Tuning a minibinder against FliW

The target was FliW, a flagellar assembly factor from Paenibacillus. Its binding site spanned an exposed strand edge and a broad hydrophobic surface, bordered by loops and charged side chains.

Target sequence: MINHSDNEIVVNTGVFFTFKRGIPGFEEYTKFSIQQHDEHFSFLQSIENENLAFIIVNPFLFFKEYEFELSAIDLEELKITDQTEVAIRSIVTWGKELSQVTANLLAPLVFNVKEHIGKQIVLNKTEYTSKHSLLPNNKTTGGGASC

Starting design, a 68-residue minibinder: MRFRNETEDEEMSEEQARRARESFFEFIESLLEAAANGDEAERRLIERMLASGGRALRSLALAARRAQ

The binder had a short strand and two helices. Its M1 and F3 paired with the backbone of target L70 and F68, its first helix laid F24 and F27 against target F41 and nearby residues, and its second helix reached target W94. All structures and outcomes here were computed, not measured in an assay. Each variant was built on the best design so far, the incumbent, and compared with it.

The M12V variant seemed, in the prediction, to bind about as strongly as the starting design. Neither side chain made steady contact with FliW from this spot in the first helix, and the mutation was dropped.

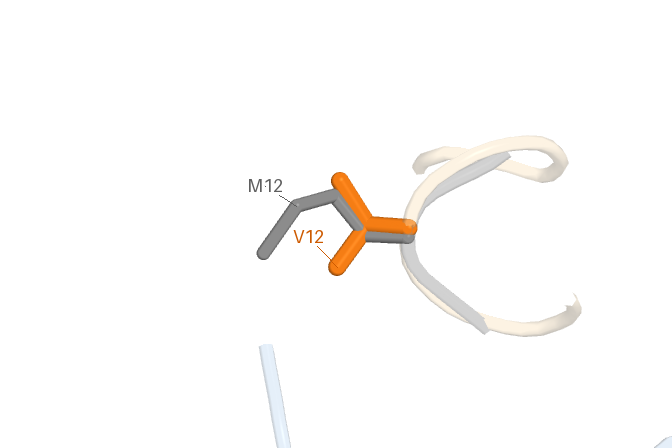
M12V, with no target residue near enough to draw; close-ups show the old side chain in gray, the new in orange and target residues in blue. Dashes in these pictures mark polar contacts in a single prediction; the description keeps to bonds found in a majority of the models.

What E10A produced was essentially unaltered predicted binding. Alanine removed a salt bridge from the first helix to target K64, suggesting that this charge pair contributed little. The incumbent stayed.

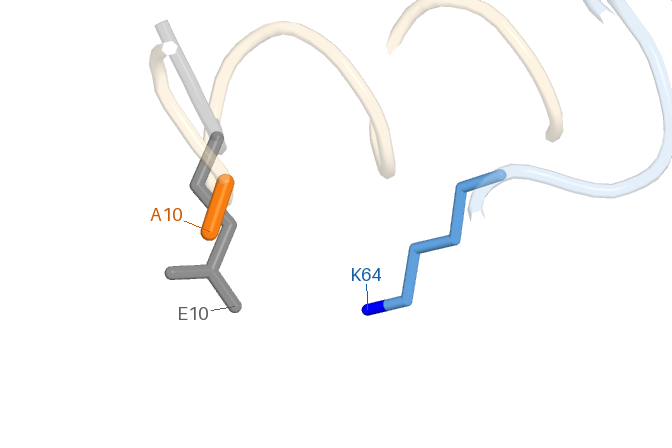
E10A beside target K64.

I'd call R4D with A20G a predicted loser for binding. Binder R4, in the loop after the strand, had rested against target E67, and A20, in the first helix, against target H40, L61 and F62. The variant could not be placed reliably, so its contacts were unknown. Aspartate might repel E67 and glycine might loosen the helix, but neither could be blamed alone. Both were discarded.

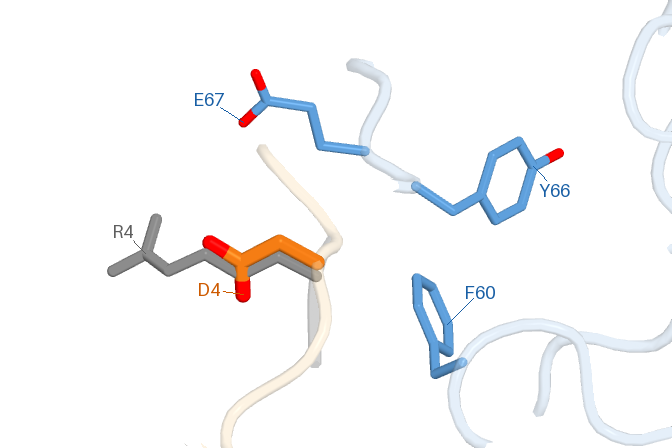
R4D with target F60, Y66 and E67.

Modelled binding after R2I and L32M remained comparable, and neither was kept. On the binder's strand, isoleucine gave up salt bridges to target E67 and E69 but still touched E69 and retained the backbone hydrogen bond to target Q83. In the first helix, methionine met target L98 as leucine had.

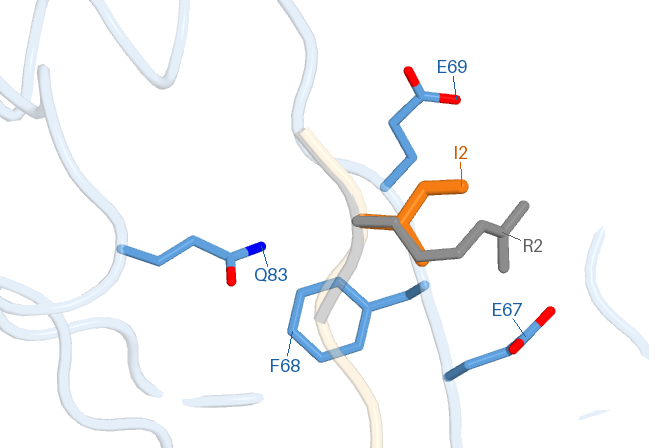
R2I with target E67, F68, E69 and Q83.

In silico, R65A left affinity about where it was. This position, late in the second helix, had no lasting contact with FliW before or after, and the starting design remained the incumbent.

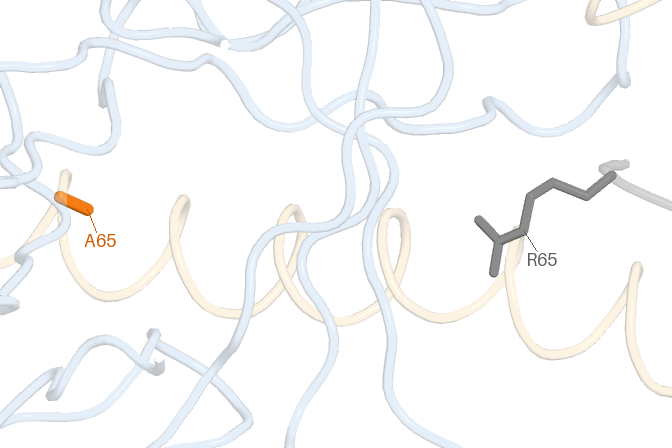
R65A, with the old binder laid onto the new pose and no target residue near enough to draw.

The A56Y variant appeared to bind far more strongly than the incumbent in the prediction. Alanine had made no steady contact from the second helix. Tyrosine reached target I23, P24, F54, I91 and Q120, and hydrogen-bonded to N104 and Q120. Its ring probably filled a vacant hydrophobic pocket while its hydroxyl satisfied the polar rim. Binder R48 and S52 also gained hydrogen bonds to the target backbone. This became the incumbent.

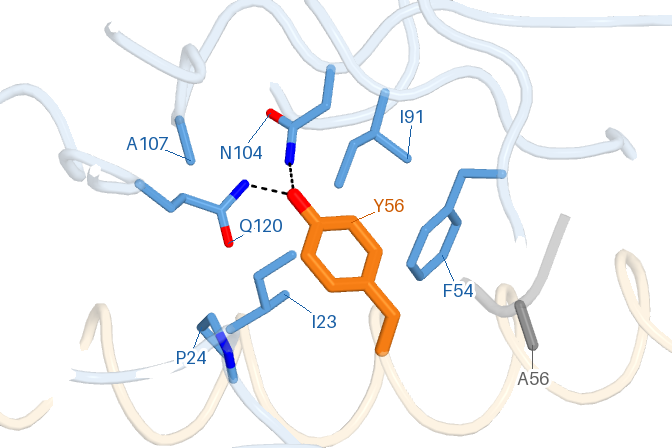
A56Y among target I23, P24, F54, I91, N104 and Q120, with the old binder laid onto the new pose.

What F3L, R19S and L57I produced together was much weaker predicted binding. Leucine at binder position 3 preserved the strand pairing and most neighbors, but lost target F60 while picking up Q83. Position 19, in the first helix, only grazed target H40 either way, and position 57, in the second, stayed against target T93. Losing the aromatic ring may have mattered, but the three mutations were not separated, and all were rejected.

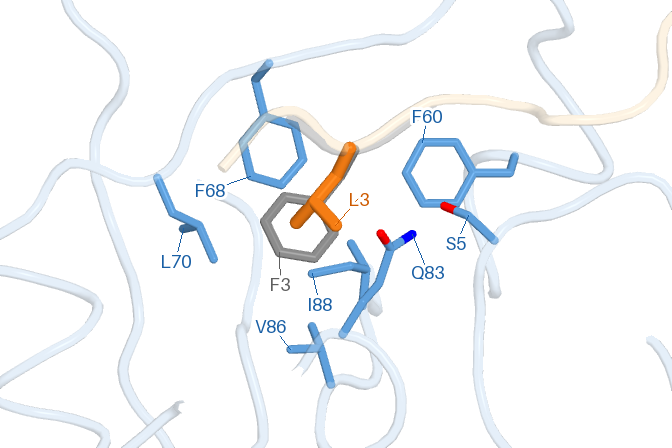
F3L with target F60, F68, L70, Q83, V86 and I88.

I'd call N5S a heavy loser for predicted binding. From the binder's loop, asparagine had hydrogen-bonded to the backbone of target F60 and touched both F60 and K64. Serine kept only the packing against F60. It was perhaps too short to hold the loop in place, though the contact changes were modest for so large a drop. N5 stayed.

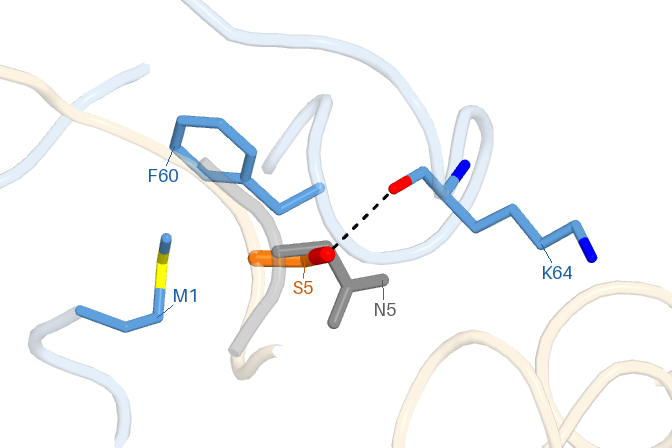
N5S with target M1, F60 and K64.

Computed binding after R21K remained comparable. From the first helix, arginine had hydrogen-bonded to the backbone of target F62, S133 and L135. Lysine lost those bonds but lay along F62, L134, L135 and P136, suggesting that a long side chain's packing was enough. The incumbent kept its arginine.

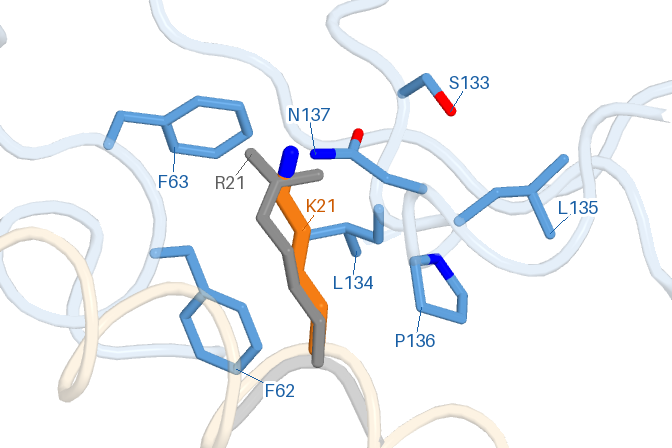
R21K with target F62, S133, L134, L135 and P136.

In silico, G53Q raised affinity. Glycine in the second helix had scarcely reached target F54 and T93, whereas glutamine settled against T93 and W94 and hydrogen-bonded to the W94 backbone. It plausibly filled a gap beside this target strand. Binder M49 also gained contact with target A53 and F54, and G53Q was carried forward with A56Y.

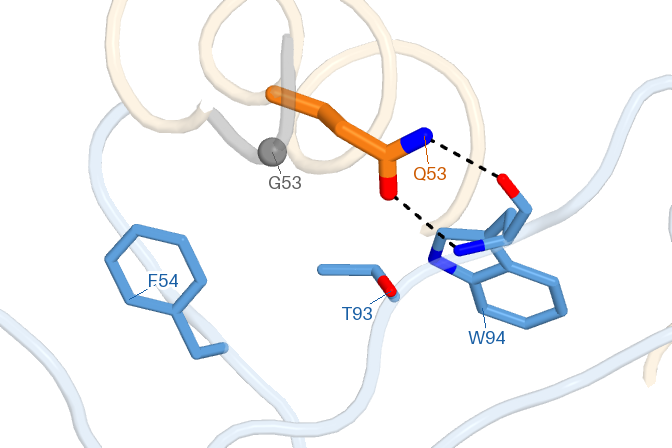
G53Q with target F54, T93 and W94.

The Q16I variant seemed to bind less strongly than the incumbent when modelled. Glutamine in the first helix had leaned on target L61, while isoleucine only brushed L61 and H40. Binder E14 and A17 lost packing too, so the branched side chain may have disturbed how this stretch sat. It was not kept.

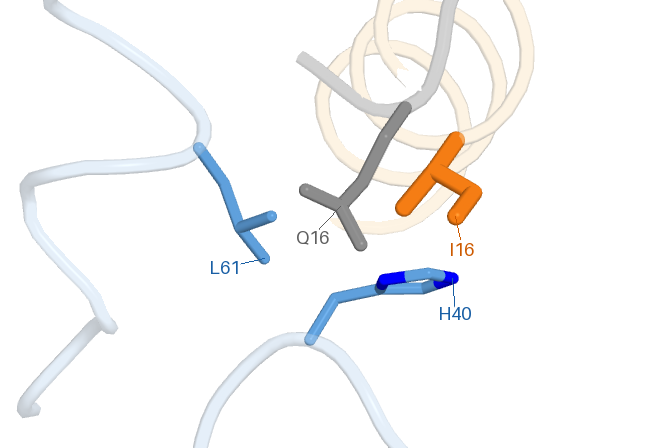
Q16I with target H40 and L61, the old binder laid onto the new pose.

What L57E produced was weaker predicted binding. Glutamate kept leucine's contact with target T93 and added a salt bridge to K131, but binder A17 and R21 lost contacts in the other helix. The new charge pair may not have repaid the cost of drawing a carboxylate partly out of water. Leucine stayed.

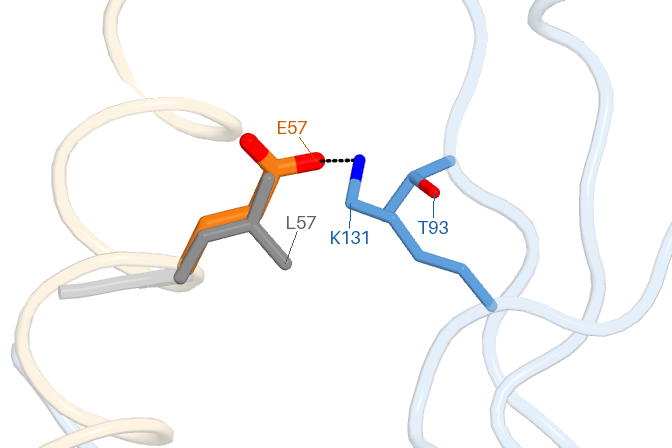
L57E with target T93 and K131.

I'd call M12V with A17E a predicted winner. Binder position 12 still had no steady partner. Further along the first helix, glutamate kept alanine's contact with target F62 and added a hydrogen bond to the backbone of K64. Since M12V alone had been neutral in the starting design, A17E was the likelier cause. Both entered the incumbent.

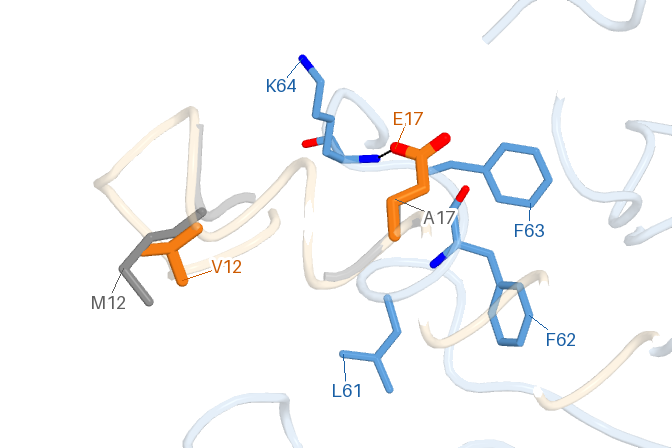
A17E and M12V with target L61, F62, F63 and K64.

Predicted binding after M49V deteriorated sharply. Methionine had stretched from the second helix to target F43, F54, I55 and W94, but valine reached only I55 and W94. This hydrophobic patch apparently needed a long, flexible side chain, and valine is also less comfortable in a helix. M49 was retained.

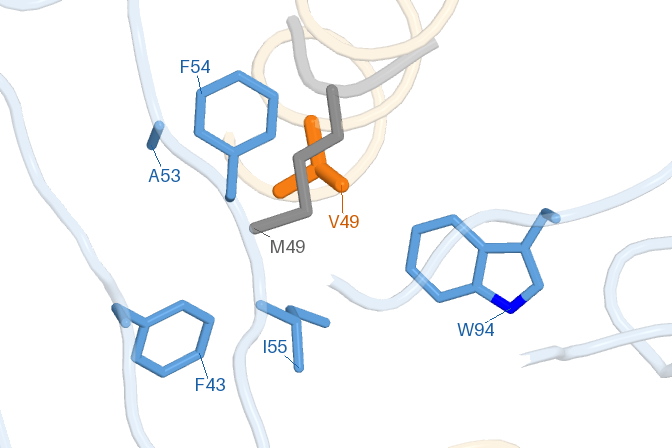
M49V with target F43, A53, F54, I55 and W94.

In silico, E6R made little difference to affinity and was not adopted. In the binder's loop, arginine turned a glancing contact with target Q83 into a hydrogen bond, and binder E10 gained a salt bridge to target K64. Meanwhile, binder N5 and E17 lost their hydrogen bonds to the target backbone. The changes may have cancelled, and neither lost bond appeared indispensable.

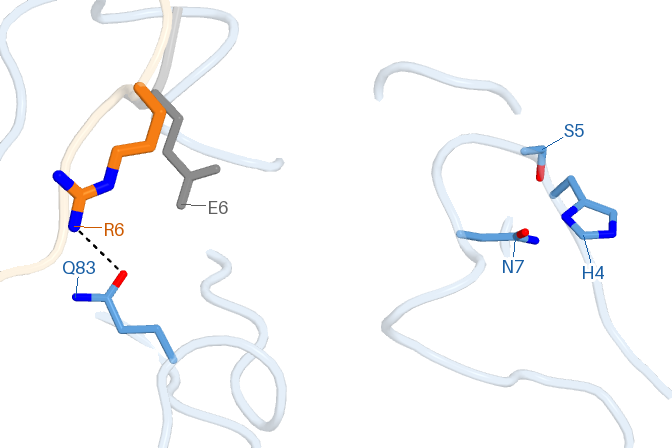
E6R with target H4, S5, N7 and Q83.

The variant combining E14T, A20S and R21K seemed, by prediction, to bind more strongly than the incumbent. All three sat in the first helix. Threonine loosened the contact with target K64, while binder E10 formed a salt bridge to it. Serine stayed against target L61 and F62, as alanine had, and added hydrogen bonds to H40 and the L61 backbone. Lysine again gave up backbone hydrogen bonds and picked up target L134. With R21K neutral earlier, serine's bonds offered a plausible explanation, but A20S was never isolated. All three were kept.

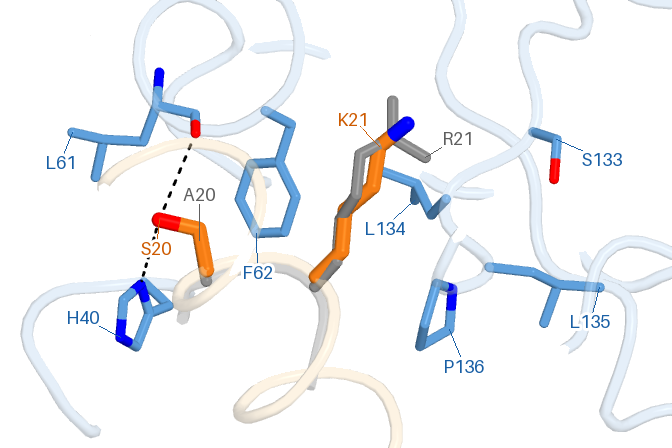
R21K and A20S with target H40, L61, F62, L134, L135 and P136.

That variant was the best overall. It carried M12V, E14T, A17E, A20S, R21K, G53Q and A56Y, had a confidently modelled interface, and was predicted to bind far better than the start.

Final sequence: MRFRNETEDEEVSTEQERRSKESFFEFIESLLEAAANGDEAERRLIERMLASQGRYLRSLALAARRAQ

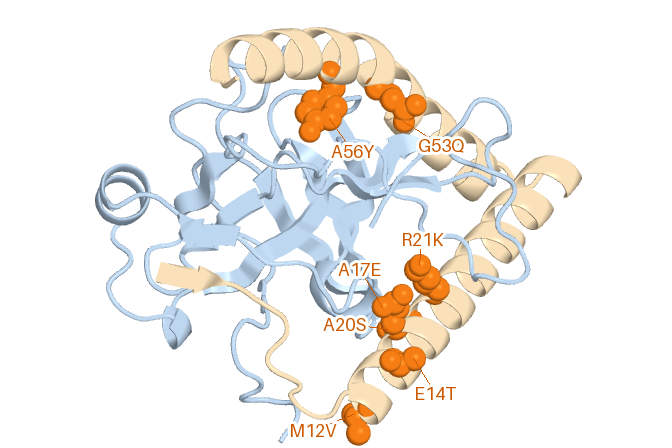
The whole final complex, with the target in pale blue, the binder in pale orange and side chains that differ from the start as orange spheres.

The predictions favored a binder that paired with FliW's strand edge through M1 and F3 and covered its hydrophobic face with F24, F25, F27 and I28, although of these only position 3 was varied. The clearest preferences lay in the second helix: tyrosine at 56 for the pocket with a polar rim, glutamine at 53 to reach the backbone of target W94, and a long hydrophobic side chain at 49. Facing target F60 to K64, they favored asparagine at binder position 5 and glutamine at 16 and, less certainly, glutamate at 17 and serine at 20. Either arginine or lysine served at 21.

They argued against shortening binder N5 or M49, placing isoleucine at 16 or putting glutamate at 57, and against the combinations containing F3L or A20G. Salt bridges looked like a poor guide: those from binder positions 2 and 10 could go with little predicted cost, and adding one at 57 came with weaker predicted binding.